The target is a bacterial metallophosphoesterase.

Target sequence: MTGSVRVAAVGDLHCTKGSLGAFQTLFSRIGESADVLVLCGDLTDRGLADEARVLAKELQAVKMPKIAVLGNHDFESDAAADVVEILAHAEVTILDGTAVELSGVGFAGVKGFAGGFGERALQAWGEEPIKTFVRAAVDEALKLESALARLRTLGRVVLLHYAPVLDTVDGEPREIYPFLGSSRLEEPLNRYAASVVFHGHAHRGQPEGKTAGGVPVYNVALPLLQRLYPDRSPFRVVEIPAQSTAPAPPPVTASREPTQ

Starting nanobody, numbered sequentially along the chain: QVQLVESGGGLVQPGGSLRLSCAASGFTISDYIMGWYRQAPGKQRELVARFESGGSTNYADSVKGRFTISGDNAKNTVYLQMNSLKPEDTAVYYCNALGVVPSEVLRIQMYWGQGTQVTVSS

Backbone model:
């Protein structure tokens, strides 16, 4: 079994009601470059149905499969369900602790959450709002683990909005690192053999990094790519081997949980 | 024509040791993240150990202190030294290579071996 899939990735489009026409050049270049488009959150600027409708119109010209995760801005107006519904009618597959296999490549995704990195990650101590915050971070990592566990392909592409590693947020003010991601997202990536990770959110970070286990991580936030590469279209393309394996067993509760 | 060929598996008693080998051809292991994964019956394939030549290593918590991953660039071979083996270590062990090759687009390369059975039984 041979072949490959070209995956184009971009995040943080921040589509507004006034964005009609704004992405046509970007999406045209993507259509020339790739077989699958992945969108790494903050698809809309304020999470409004009208913004999702504009983005849906822009995406009509993209004739390849489209896979996305939501970002924090997509929740700003408490209408995320409408955003998902509108984009689903434009044939965008929204992942939220779920996975899809296309052309022999697996895609898993979750929005992720904040909480910080390593020893400085926020812990569930003290007041209930802190415990709730940490629980949200833990739940996103568990959803990611569940999604990865369902994939049967050897090539595994992960979509996140939040950063799983410090490497790709380096350059941001250190004071906001805890709000840009969480190293809790990193553990499933190593354990379940992710091939590549795309995320957004960190607009002043770095475009490339890796997990402790060596998984390549790409920050594909549109504002970052526009600033760093002003003479080219602001998306990243990677080519992933299209290979399948024997069927994986169903996910079980015996998966790794004690360290969270 | 990339190949990863595992060897060194077998039956061993609890407390024993085995050394797995993964001979690579078609690429240079120092350019890749090399690793070992395992899959027990009815379970998902999971990380055992990974390393980057000249870089960091990563071990599953369940094997830290007992297993050591290493590479021999001259032989283009990666090893997994497994000590103090337990029945829970029984699985098929797979060698893995992950790399990013610059070209007109970035190419993710990921290769797996066919696996070698390790059985720890009294």
């Amino acid at each position: 079994m041979t072949g490959s899939v070209r995956v184009a990735a971009v995040g943080d489009l921040h589509c507004t009601k006034g964005s009609l026409g704004a992405f046509q050049t970007l999406f045209s270049r993507i259509g020339e470059s790739a077989d699958v488009l992945v969108l790494c959150g903050d698809l809309t600027d304020r999470g409004l149905a009208d913004e999702a409708r504009v983005l849906a119109k822009e995406l009509q010209a993209v004739k390849m499969p489209k896979i996305a995760v939501l970002g924090n801005h997509d929740f700003e107006s408490d209408a995320a369900a409408d955003v998902v519904e509108i984009l689903a009618h434009a044939e965008v597959t929204i992942l939220d602790g779920t996975a899809v296999e296309l052309s022999g490549v697996g895609f898993a995704g979750v929005k992720g959450f904040a909480g910080g990195f390593g020893e400085r990650a926020l812990q569930a101590w003290g007041e209930e709002p802190i415990k709730t915050f940490v629980r949200a971070a833990v739940d996103e990592a568990l959803k990611l683990e569940s999604a990865l566990a369902r994939l049967r392909t050897l090539g595994r592409v992960v979509l996140l909005h939040y950063a799983p590693v410090l490497d790709t947020v380096d350059g941001e003010p250190r004071e906001i690192y805890p709000f840009l991601g969480s190293s809790r997202l990193e553990e499933p990536l190593n354990r379940y053999a992710a091939s590549v990770v795309f995320h957004g959110h960190a607009h002043r970070g770095q475009p490339e990094g890796k997990t402790a286990g060596g998984v390549p991580v790409y920050n594909v936030a549109l504002p970052l790519l526009q600033r760093l590469y002003p003479d080219r279209s602001p998306f990243r393309v990677v080519e992933i081997p299209a290979q399948s394996t024997a069927p994986a067993p169903p996910p079980v509760t015996a998966s790794r949980e004690p360290t969270q | 024509q990339v190949q990863l060929v595992e060897s060194g598996g077998g039956l061993v008693q609890p407390g024993g040791s085995l050394r797995l080998s993964c001979a690579a051809s078609g690429f240079t292991i120092s350019d890749y993240i090399m690793g070992w994964y395992r899959q027990a019956p009815g379970k998902q394939r999971e990380l055992v150990a990974r390393f980057e030549s000249g870089g960091s290593t990563n071990y599953a918590d369940s094997v830290k202190g007992r297993f050591t991953i290493s590479g021999d660039n001259a032989k283009n071979t990666v090893y997994l030294q497994m000590n103090s083996l337990k029945p829970e270590d029984t699985a098929v062990y797979y060698c893995n290579a992950l790399g990013v090759v610059p070209s007109e687009v970035l190419r993710i390369q990921m290769y797996w071996g066919q696996g070698t059975q390790v059985t720890v039984s009294s």

Every structure and every verdict on binding here is computed, and none has been measured.

## Design 1: V100T

In terms of predicted binding, V100T is a large step backward from the parent, our best design so far, which for now is the starting nanobody. Val100, in the binder's CDR3 loop, rests against Pro216 on a target strand. With threonine there, the model cannot place the binder with confidence. Threonine is nearly the same shape, but trades a methyl for a hydroxyl, so we can infer that this spot prefers a nonpolar surface.

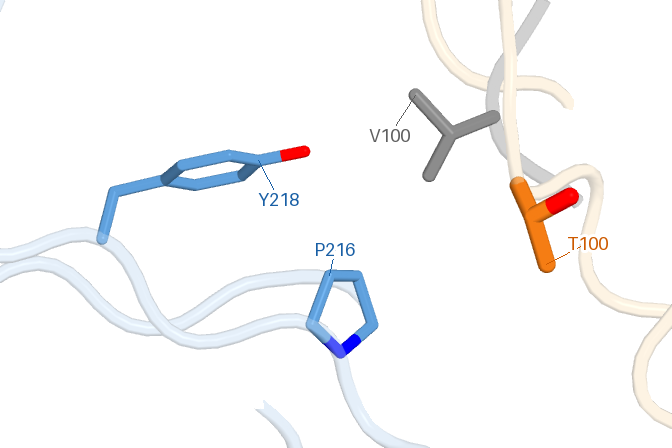
V100T overlaid on the parent's pose near Pro216 and Tyr218, with the old side chain gray, the new one orange and target residues blue. The close-ups each come from a single predicted structure, whose polar contacts are dashed; some don't hold up in repeat predictions, and the text doesn't count them.

## Design 2: R107E

It would seem that R107E leaves predicted affinity for the target far lower. The parent's Arg107, also in CDR3, lies against the target's Glu239, and the variant has no reliable pose. Although the arginine makes no salt bridge, reversing its charge puts an acid beside an acid. Repulsion is a plausible explanation, especially as the neighboring binder residues hydrogen-bond to the backbone of that same glutamate.

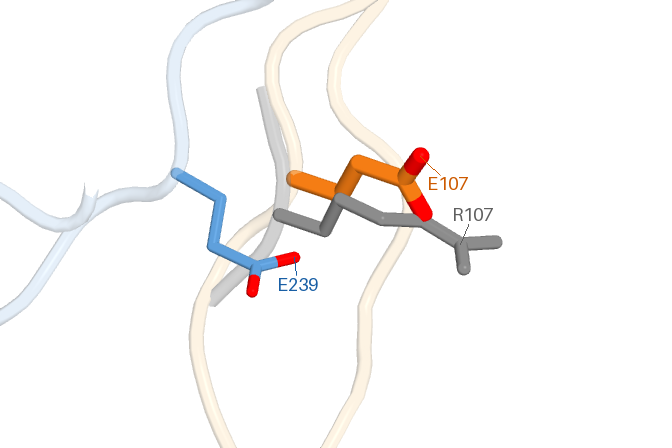
R107E beside the target's Glu239.

## Design 3: L98R

By the model's reckoning, the L98R variant is a much weaker binder than the parent. Leu98, near the start of CDR3, only grazes the target's Ala194, Ser195, Gly214, Val215 and Pro216, yet with arginine no convincing complex emerges. A long, charged side chain may be hard to accommodate on this uncharged patch, though one mutation cannot tell us whether charge or shape matters.

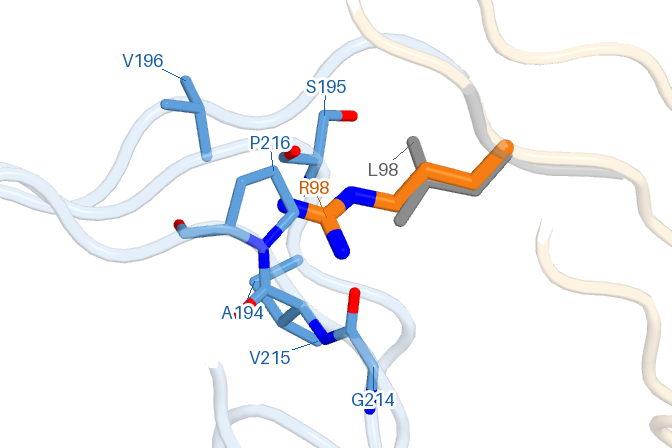
L98R overlaid on the parent's pose, with the target's Ala194 to Val196 and Gly214 to Pro216.

## Design 4: L106N

From what the model says, L106N likely diminishes binding severely. Leu106 in CDR3 sets its side chain against the target's Tyr218, Arg236 and Val238, while its backbone hydrogen-bonds to that of Glu239. With asparagine, the binder's placement becomes uncertain. Asparagine could in principle make the same backbone bond, so the probable cost is a polar amide where leucine covered an aromatic ring and a valine.

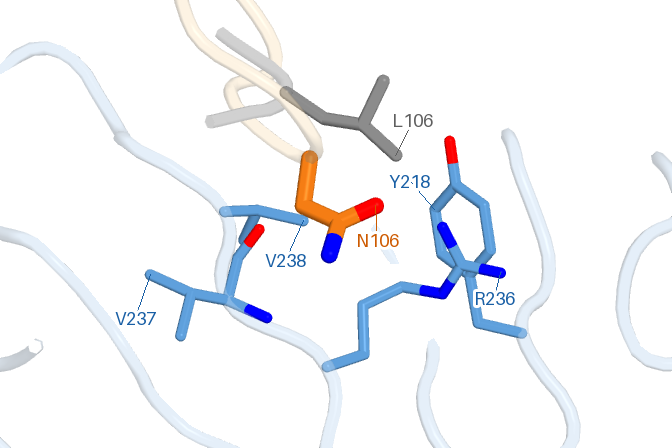
L106N overlaid on the parent's pose near the target's Tyr218, Arg236, Val237 and Val238.

## Design 5: L98I

As far as computed binding goes, L98I is a major setback from the parent. The light touch of Leu98 around the target's Ser195 and Pro216 gives way to a complex the model cannot settle on. Isoleucine keeps the size and hydrophobicity of leucine but branches closer to the backbone. Charge therefore cannot be the whole story at this position, and shape becomes the better guess.

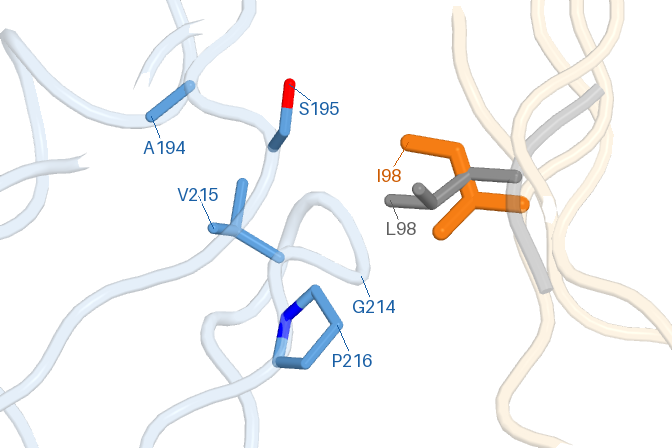
L98I near the target's Ala194, Ser195, Gly214, Val215 and Pro216.

## Design 6: L98V

L98V appears to leave modelled affinity far below the parent's. Valine is smaller than leucine and still nonpolar, but it too yields no dependable pose. Leucine's faint target contacts do not explain such sensitivity. Perhaps its particular shape supports the conformation of CDR3, which would fit the results for arginine, isoleucine and valine alike. The starting nanobody remains the parent.

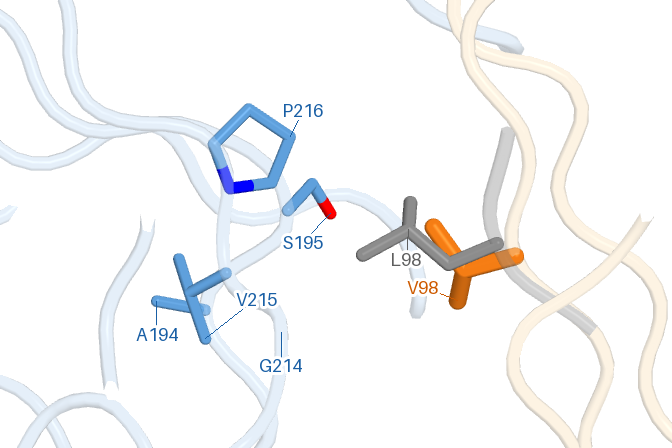
L98V alongside the target's Ala194, Ser195 and Gly214 to Pro216.

## Design 7: L106I

The model reckons the L106I variant a stronger binder than the parent. Isoleucine keeps leucine's contacts with the target's Tyr218, Arg236 and Val238 and the backbone bond to Glu239, and it adds a backbone hydrogen bond to Val237. Residues branched at the beta carbon favor extended conformations, so isoleucine may help CDR3 pair with this target strand.

The pose also shifts, and the binder's framework Tyr37 loses its hydrogen bond to the backbone of the target's Asn190. The prediction improves despite that loss, and we carry L106I forward.

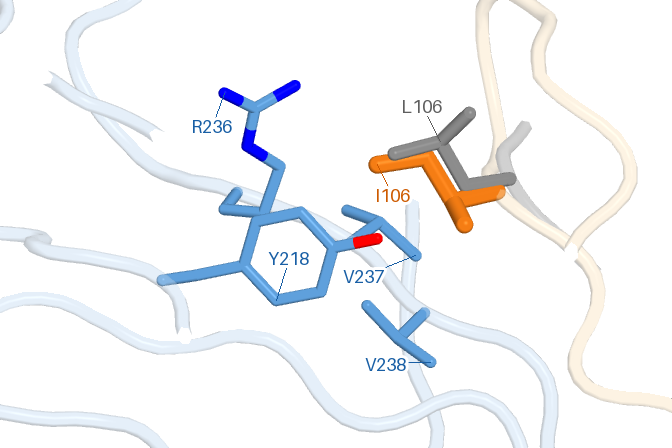
L106I among the target's Tyr218, Arg236, Val237 and Val238.

## Design 8: N58Y

Going by the model, N58Y likely enhances binding. In CDR2, Asn58 touches only the target's Gly213. Tyrosine keeps that contact and also reaches Ala212 in the same loop and Asn190 on a nearby helix, and the pose shifts again. The broad ring probably helps by spanning surface that asparagine is too short to cover. N58Y joins L106I in the new parent.

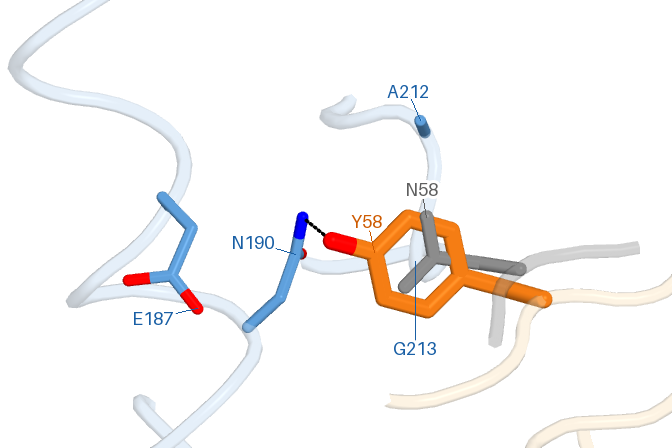
N58Y with the target's Glu187, Asn190, Ala212 and Gly213.

## Design 9: Y58T

For predicted binding, Y58T is a step backward from the parent. Threonine makes a hydrogen bond to the backbone of the target's Ala212, but gives up the ring's packing against Asn190, Ala212 and Gly213. Over in CDR3, the binder's Ile106 also loses touch with the target's Val238. Together with the asparagine result, this suggests that broad coverage is worth more here than a small polar side chain, even one that finds a partner. Tyr58 stays.

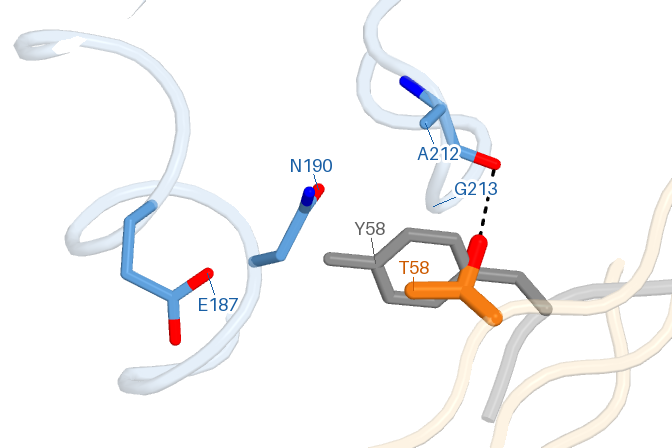
Y58T near the target's Glu187, Asn190, Ala212 and Gly213.

## Design 10: E52D

It would seem that E52D leaves computed affinity about where it was. Glu52 in CDR2 forms a salt bridge with the target's Lys210, and aspartate forms it too. Lysine is long and flexible, which presumably lets it meet an acid that is a carbon shorter. With no clear gain, the parent keeps glutamate.

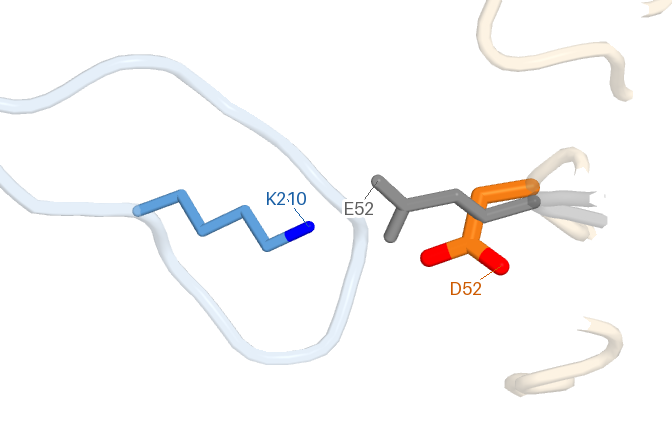
E52D opposite the target's Lys210.

## Design 11: V105I

In the model's estimation, the V105I variant is about as good a binder as the parent. Val105 in CDR3 sits against the target's Arg6 and Val237, while isoleucine retains only the Val237 contact. Both side chains are nonpolar and beta-branched, and that seems sufficient, with the Arg6 contact apparently counting for little. We stay with valine.

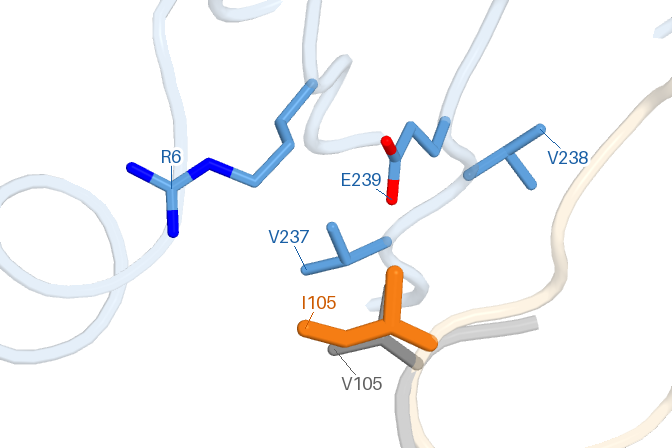
V105I with the target's Arg6, Val237, Val238 and Glu239.

## Design 12: I106G

The model indicates that I106G likely weakens binding drastically. Ile106 nestles against the target's Tyr218, Arg236 and Val238, with backbone bonds to Val237 and Glu239, whereas the glycine variant has no trustworthy pose. Glycine removes the side chain and loosens the backbone, so both packing and strand pairing may suffer. Leucine, isoleucine, asparagine and glycine together point to a need for hydrophobic bulk, and Ile106 remains.

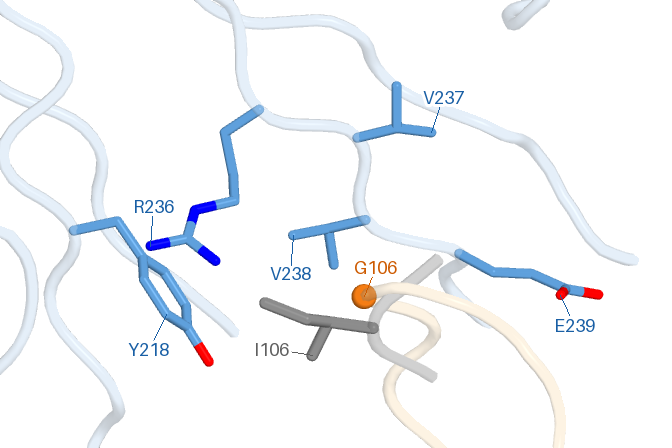
I106G overlaid on the parent's pose, with the target's Tyr218 and Arg236 to Glu239.

## Design 13: M110L

In terms of modelled binding, M110L is an improvement over the parent. In the current pose, Met110, late in CDR3, contacts the target's Leu154 and Gly155. Leucine keeps Leu154 and trades Gly155 for Pro241. A branched, less flexible side chain may fit more snugly between these nonpolar residues, with less freedom to lose on binding. M110L is carried forward alongside L106I and N58Y.

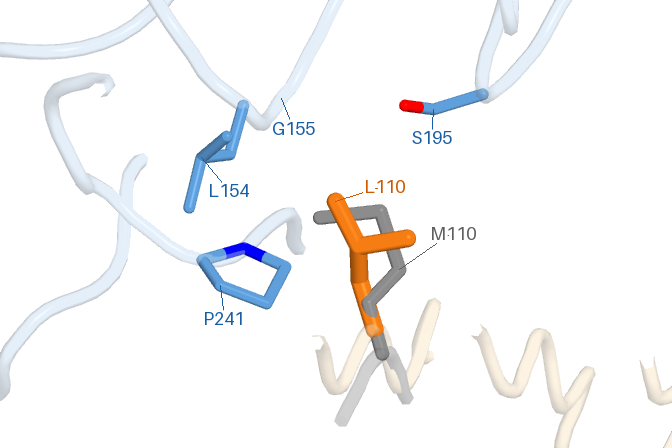
M110L among the target's Leu154, Gly155, Ser195 and Pro241.

## Design 14: G26A

G26A seems to leave expected affinity essentially unchanged. Gly26 lies in CDR1 and makes no lasting contact with the target, and neither does alanine. The added methyl presumably has nothing on the target to engage or disturb, and the parent keeps glycine.

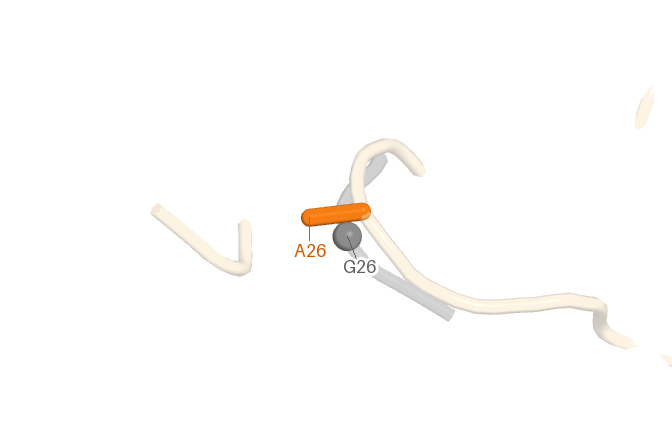
G26A, with no target residue close enough to be drawn.

## Design 15: E52Y

By the model's reckoning, the E52Y variant binds far more weakly than the parent. The salt bridge from the binder's Glu52 to the target's Lys210 disappears, and tyrosine lies against Gly213 and Gly214 instead. Since aspartate keeps the bridge and is tolerated, the lost negative charge is the likeliest cause, though the ring's bulk may contribute. Glu52 stays.

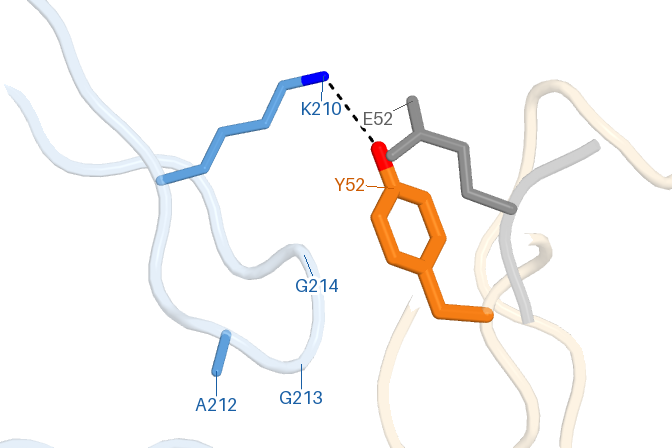
E52Y with the target's Lys210, Ala212, Gly213 and Gly214.

## Design 16: G26Y

From what the model says, G26Y likely has no real effect on binding. Even this large ring, like the glycine it replaces in CDR1, finds no persistent contact with the target. As with alanine, the position seems too far from the interface to matter, and the mutation is not kept.

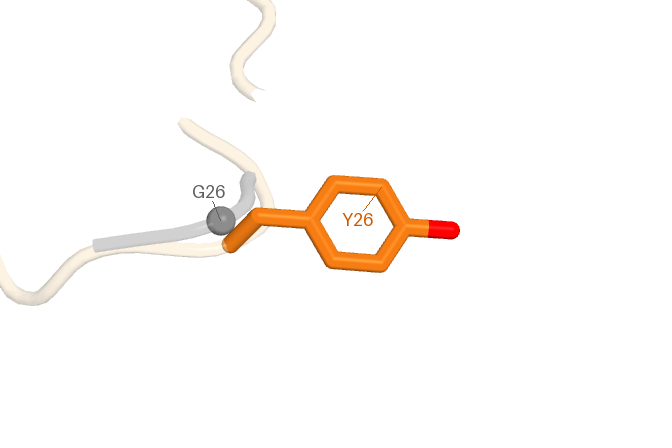
G26Y, with no target residue near enough to appear.

## What this target wants

The best design overall comes from Design 13. It carries N58Y, L106I and M110L, has a confidently modelled interface, and is predicted to bind far better than the starting nanobody.

Its sequence: QVQLVESGGGLVQPGGSLRLSCAASGFTISDYIMGWYRQAPGKQRELVARFESGGSTYYADSVKGRFTISGDNAKNTVYLQMNSLKPEDTAVYYCNALGVVPSEVIRIQLYWGQGTQVTVSS

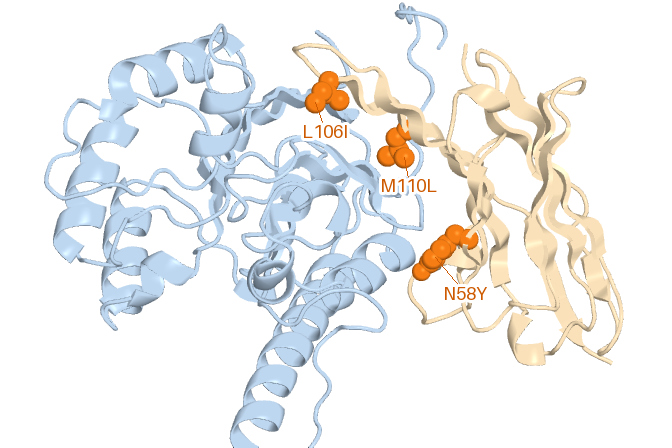
The whole final complex, with the target pale blue, the binder pale orange and the side chains that differ from the start as orange spheres.

The predictions favor a CDR3 that runs along the target strand from Val237 to Glu239, with backbone hydrogen bonds from the binder's Ile106 and Ile108. Around that pairing they favor nonpolar side chains: isoleucine at 106 against Tyr218 and Val238, leucine at 110 against Leu154 and Pro241, valine at 100 on Pro216, and valine or isoleucine at 105 on Val237. In CDR2, they favor an acid at 52 for the target's Lys210, and tyrosine at 58, which in the final model covers Ala212 and Gly213 and hydrogen-bonds to Asn190.

Other contacts appear in that model but go untested. The binder's Ile33 and Arg50 meet the target's Gly214 and Gly213, respectively. Its framework residues Tyr37, Gln44, Leu47 and Trp112 rest on the region around Asn190 to Ala193, and its Glu46 forms a salt bridge with the target's Arg191.

The predictions argue against threonine at binder position 100, asparagine or glycine at 106, an acid at 107 beside the target's Glu239, a small polar residue at 58, and tyrosine in place of the acid at 52. Position 26 appears indifferent. Leu98, despite its slight contact with the target, tolerates none of the replacements tried, and the predictions favor leaving it alone.